Biochemist: A tryptophan sits near the end of our target, a GH84 domain-containing protein, at the site facing an 84-residue minibinder.

The target is: MYAPKDELKHRLLWREPYTEHEAAQLASLIAAAREQGVELVFALSTGQDMVFSSASDRLLLQRKLRQVAAAGCSSFALLFDDIDPGLCQADRAVFPSLAQAQASVANEAYRALGQPPVFLFCPTEYCSALCSPSPSRSRYLLALGQELLPGIGIIWTGE

The starting binder is: GRSLSDGALRLRFVAFVDEESDEDFYRKVREHHEFFRRFAEELARENGLSVRMEEIPHPERGYVEIRLRFSDGRSRMRVEVYRR

Here is the predicted structure of the unmutated complex.
Amino acid sequence: MYAPKDELKHRLLWREPYTEHEAAQLASLIAAAREQGVELVFALSTGQDMVFSSASDRLLLQRKLRQVAAAGCSSFALLFDDIDPGLCQADRAVFPSLAQAQASVANEAYRALGQPPVFLFCPTEYCSALCSPSPSRSRYLLALGQELLPGIGIIWTGE
Amino acid sequence: GRSLSDGALRLRFVAFVDEESDEDFYRKVREHHEFFRRFAEELARENGLSVRMEEIPHPERGYVEIRLRFSDGRSRMRVEVYRR
């Protein structure tokens, strides 16, 4: 997976669009990866401050991803591996669980990009040690499996 | 809490393993196979179901698929193990 050198716009300033210069740099990296036969997966983390129910935040996420698509990228990942497990008050009013909030955002972004052939999702519970109480009993994973569109791949890093 | 009666489960896991040799890669595939078999069997048992498991290599695409189908006819788990 690829995260640009300017990590601020990947995590802390994820809402800010790339400048023309930054987009051109990204396009060059994507073209170079393609020439080498390497699949570049653009990864984006919304940090700990996304309001999943916010139409504005959802549109800003999609705008960033479309900018990256316009630069020639066809492979994407949304990373939710470094967030608090709770929902903010606004999101609790809309979503019954964190999994459903994350799936709602991911599904909408996936559709907005035209269902790209590679769209990955890093769950908050991405390995056995982080699953509560275990993978098979995780209400979070069960909800993801029932809500997330099947074209979206769930990143799993170990047993 | 949620259960499989609340809706069909469709989990597609993607795992990347960083192994230099084919032997080590296929050892990791077998480890994932055993882990997800146990995961799926426990989940099936908790919901009064059984699960069937199949391993399908995709050498031209660089991964091995582990396919798990639940006896409700609609729930499934798919694991794709890629060599990074």

Structural biologist: That is the target's Trp156. All structures and outcomes here are computed predictions about the interface, not measurements.

Biochemist: What happens with proline in place of the binder's Ala8 and glutamate in place of Phe35?

Structural biologist: That mutant comes out ahead in the prediction and becomes the parent sequence. On the binder's first helix, Phe35 lies against the target's Pro135, Trp156 and Glu159. Glu35 hydrogen-bonds to Ser128, Trp156 and the Glu159 backbone, which may outweigh the nearby like charge. Loop position 8 only grazes the target either way.

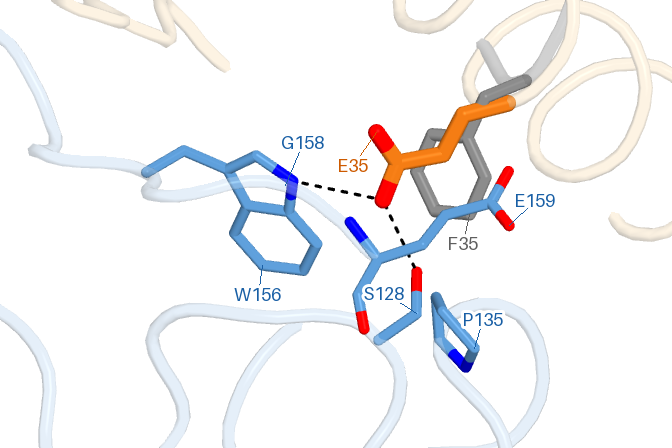
Glutamate (orange) replaces Phe35 (gray) near target residues Ser128, Trp156 and Glu159 (blue). Each close-up shows one of several predicted models, with close polar atoms joined by dashes; some don't hold up in repeat predictions, and the text doesn't count them.

Biochemist: And phenylalanine in place of Arg12, with arginine in place of Glu42?

Structural biologist: It falls far behind. On the binder's first strand, position 12 keeps its backbone pairing with target Ile154 but loses a hydrogen bond to the Gly151 backbone. Helix position 42 loses its bond to target Ser136, and the binder's loop loses bonds to target Gln146. Any of these losses could contribute.

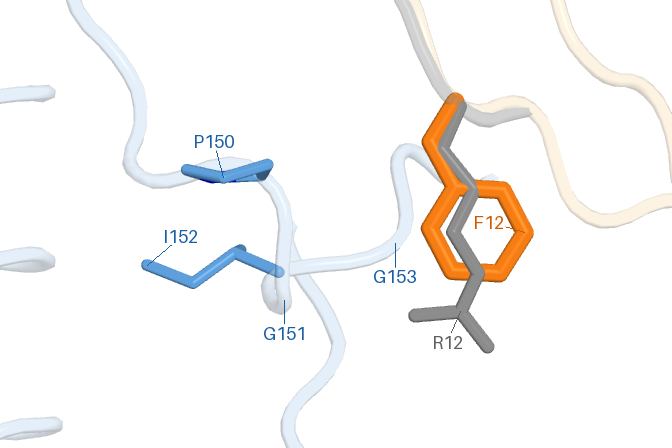
Phenylalanine replaces Arg12 beside target Gly151 and Gly153.

Biochemist: What about glutamine in place of Arg12 and tyrosine in place of Phe13?

Structural biologist: The prediction puts it far behind. Glutamine also lacks the bond to target Gly151. Tyrosine keeps phenylalanine's contacts with target Ile154 and Trp156 but loses Leu141, perhaps because a hydroxyl suits that greasy patch poorly.

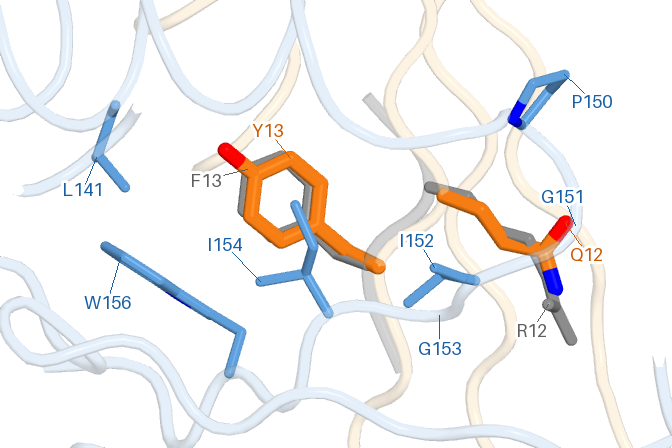
Glutamine and tyrosine replace Arg12 and Phe13 near target Leu141, Gly151, Ile154 and Trp156.

Biochemist: Aspartate in place of Glu31, and tryptophan in place of Phe39?

Structural biologist: They come out level, so the parent sequence stays. On the helix, Trp39 keeps the old ring's contacts, reaches target Trp156 and bonds to the Pro135 backbone. Possibly offsetting that, binder Phe13 and Leu43 lose touch with target Leu141 and Leu142. Position 31 gives up only a faint contact.

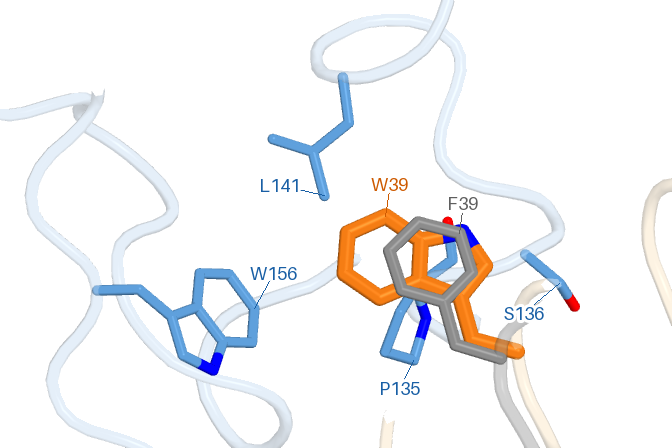
Tryptophan replaces Phe39 among target Pro135, Ser136, Leu141 and Trp156.

Biochemist: How does phenylalanine in place of Leu9 fare, with valine in place of Glu46?

Structural biologist: Far behind in the prediction. Strand position 9 still meets target Leu142 and Gly145, but valine on the helix cannot keep glutamate's salt bridge to target Arg137. That is a plausible cause, though the bulkier ring may share the blame.

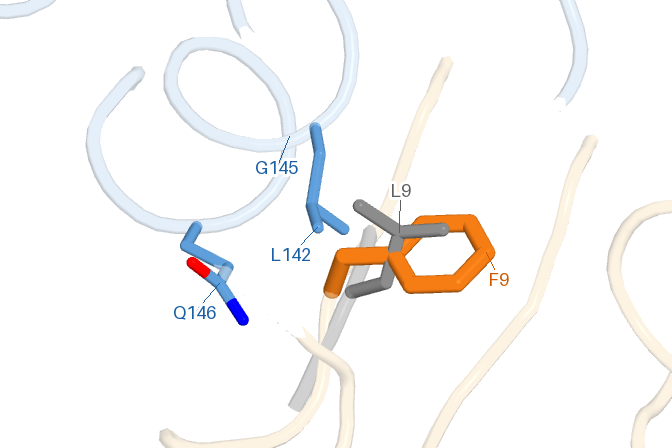
Phenylalanine replaces Leu9 by target Leu142, Gly145 and Gln146.

Biochemist: Arginine in place of Leu4, plus alanine in place of Leu9?

Structural biologist: This mutant comes out behind. Alanine touches target Gly145 and Gln146 but seems too short to reach Leu142. Loop position 4 stops brushing Gln146, and binder Ser3 and Gly7 lose their backbone bonds to it.

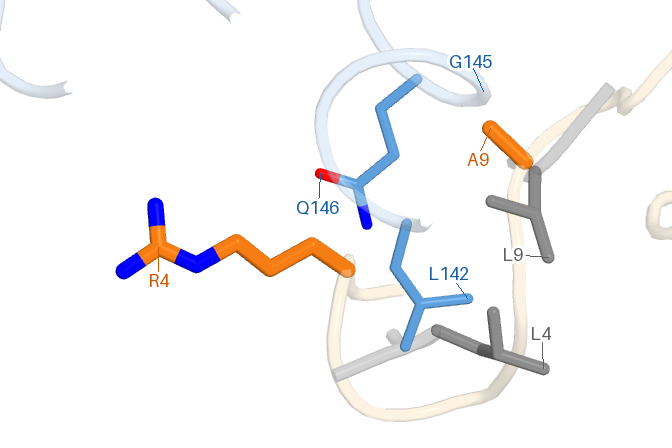
Alanine replaces Leu9 and arginine replaces Leu4, shown with target Leu142, Gly145 and Gln146.

Biochemist: And tyrosine in place of Leu9, with glutamate in place of Phe13?

Structural biologist: It lands far behind. Tyrosine adds a bond to the target's Leu141 backbone, but position 13 loses target Leu141 and Ile154, keeping only Trp156. Putting a charge on that hydrophobic surface is probably costly.

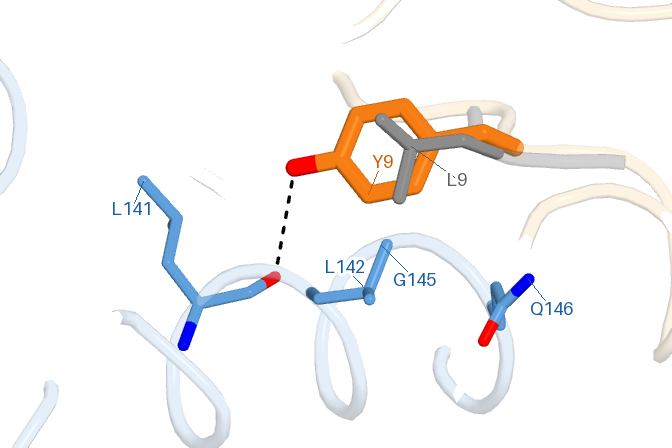
Tyrosine replaces Leu9 near target Leu141, Leu142, Gly145 and Gln146.

Biochemist: Leucine in place of Arg12, and glutamate in place of Phe16?

Structural biologist: Behind in the prediction. The bond to target Gly151 disappears again. Farther along the strand, Phe16 rests against target Met1 and Leu120, whereas glutamate finds no lasting partner. Either loss could matter.

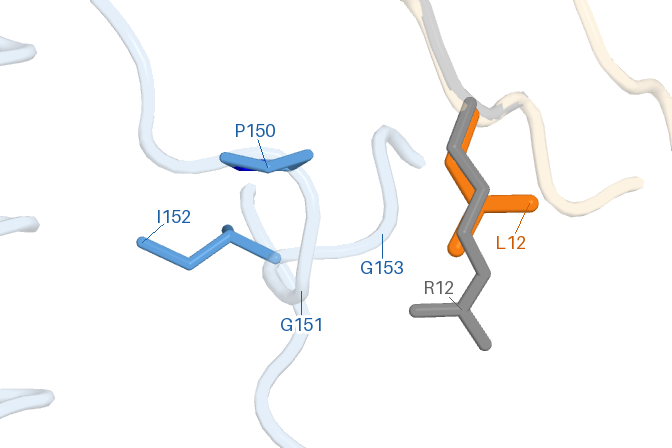
Leucine replaces Arg12 beside target Gly151 and Gly153.

Biochemist: What of serine in place of both Val14 and Phe36?

Structural biologist: That comes out about even and is not kept. Strand position 14 loses contact with target Leu120 and Gly153, yet its backbone still pairs with Ile154 and Trp156, which may be what counts. Helix position 36 lets go of Trp156, while new contacts elsewhere may compensate.

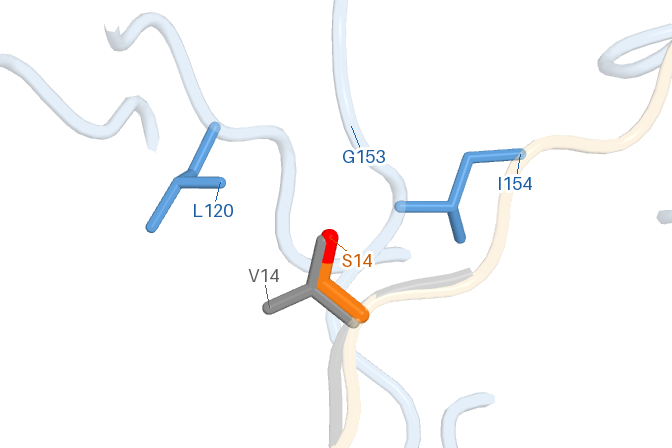
Serine replaces Val14 near target Leu120, Gly153 and Ile154.

Biochemist: Asparagine in place of Arg10, with aspartate in place of Glu46?

Structural biologist: The pair comes out ahead, giving a new parent sequence. Strand position 10 keeps its backbone bond to target Gly145, and the shorter acid keeps the salt bridge to Arg137 while lying less against it. The contacts don't explain the gain.

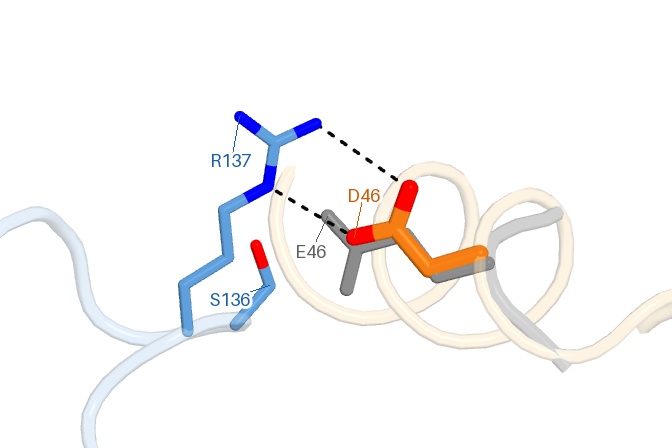
Aspartate replaces Glu46 by target Ser136 and Arg137.

Biochemist: How about histidine in place of Gly7 and valine in place of Ala15?

Structural biologist: The prediction places it ahead, and both join the parent sequence. In the loop, histidine keeps the backbone bond to target Gln146 and adds side-chain contact. On the strand, valine settles against target Trp156, which alanine only skims. Either may help by covering more surface.

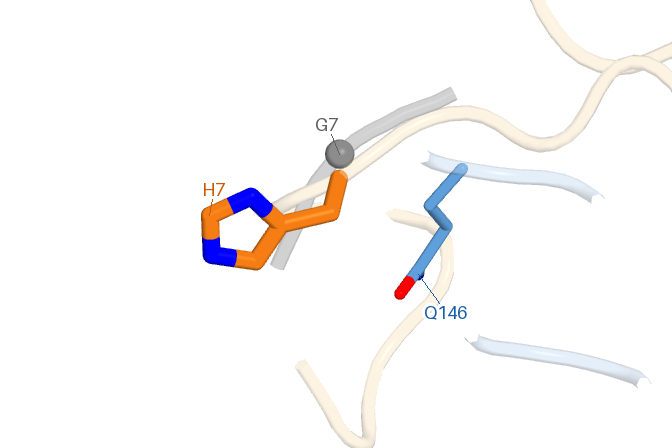
Histidine replaces Gly7 next to target Gln146.

Biochemist: Proline in place of Arg2, and glutamine in place of Arg76?

Structural biologist: Level with the parent sequence, so neither is kept. Proline brings a detached loop position against target Arg139 and Leu142 without evident benefit. Position 76, on the fourth strand, stays clear of the target.

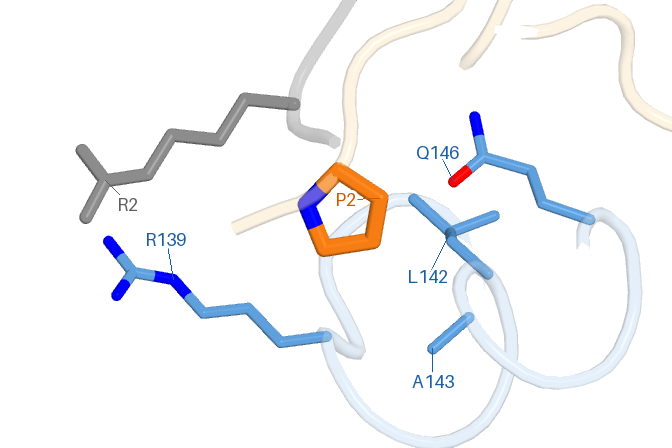
Proline replaces Arg2 near target Arg139 and Leu142.

Biochemist: Lysine in place of Pro8, with tyrosine in place of Phe36?

Structural biologist: This one comes out far behind. Tyrosine stays against target Trp156 and adds a hydrogen bond, but binder His7 loses its backbone bond to target Gln146. Position 8 remains peripheral, so proline may be steadying the loop, or the new hydroxyl may fit awkwardly.

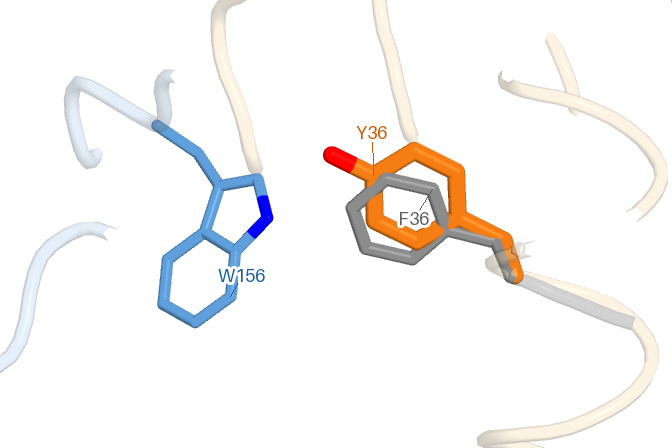
Tyrosine replaces Phe36 beside target Trp156.

Biochemist: And leucine in place of Glu42, with arginine in place of Leu43?

Structural biologist: It falls behind. Leu42 touches target Ser136 without glutamate's hydrogen bond. Its helix neighbour Arg43 bonds to the target backbone at Pro135, Ser136 and Ser138, but gives up leucine's fit against Ser136 and Leu142. The new bonds apparently don't repay those losses.

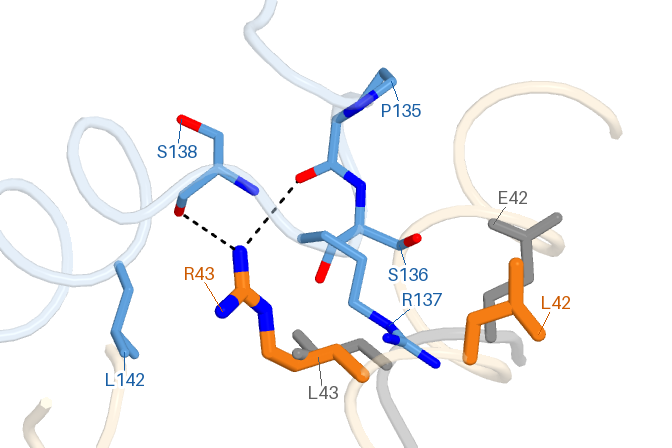
Leucine and arginine replace Glu42 and Leu43 near target Pro135, Ser136, Ser138 and Leu142.

Biochemist: Glutamine in place of Gly1, and tyrosine in place of Val15?

Structural biologist: Far behind in the prediction. Gln1 newly grazes target Arg139. Tyrosine keeps valine's contact with target Trp156, bonds to it and reaches Thr157 and Gly158. Those gains don't explain the drop, though the ring may be too bulky.

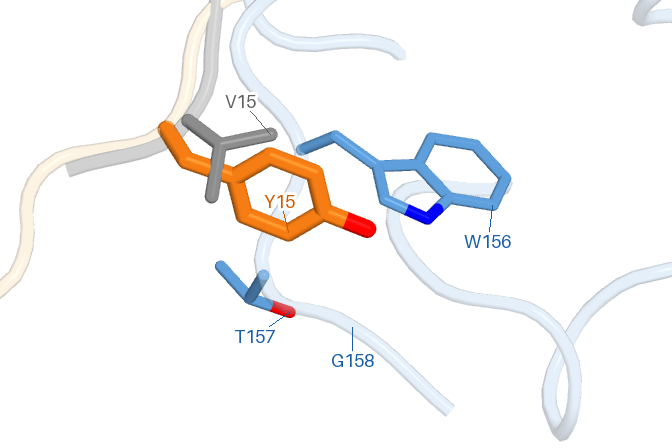
Tyrosine replaces Val15 alongside target Trp156, Thr157 and Gly158.

Biochemist: Which design is best overall?

Structural biologist: The one carrying His7, Pro8, Asn10, Val15, Glu35 and Asp46. It comes out far ahead of the start, with a confidently predicted interface: GRSLSDHPLNLRFVVFVDEESDEDFYRKVREHHEEFRRFAEELARDNGLSVRMEEIPHPERGYVEIRLRFSDGRSRMRVEVYRR

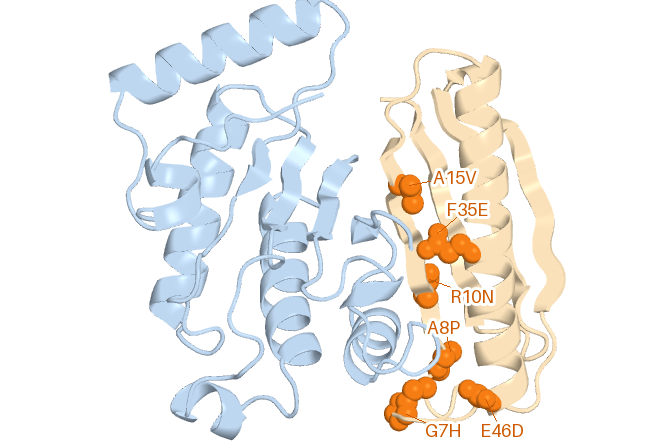
The final complex shows the target in pale blue and the binder in pale orange, with substituted side chains as orange spheres.

Biochemist: So what does this target want from a binder?

Structural biologist: The substitutions come in pairs, so individual preferences are inferences. The predictions favor a strand whose backbone pairs with target Gly145, Ile154 and Trp156. Along it, they favor arginine at 12 to reach target Gly151, and hydrophobic side chains: leucine at 9, phenylalanine at 13 and 16, and compact valine at 15. The preceding loop does best holding target Gln146.

On the helix, they favor glutamate at 35 bonding to target Ser128 and Trp156, an aromatic at 39, a hydrogen-bond partner for target Ser136 at 42, leucine at 43, and an acid at 46 facing target Arg137. They disfavor charges at 13, 16 and 43, resizing Leu9, and tyrosine at 13, 15 or 36, even where it adds a hydrogen bond.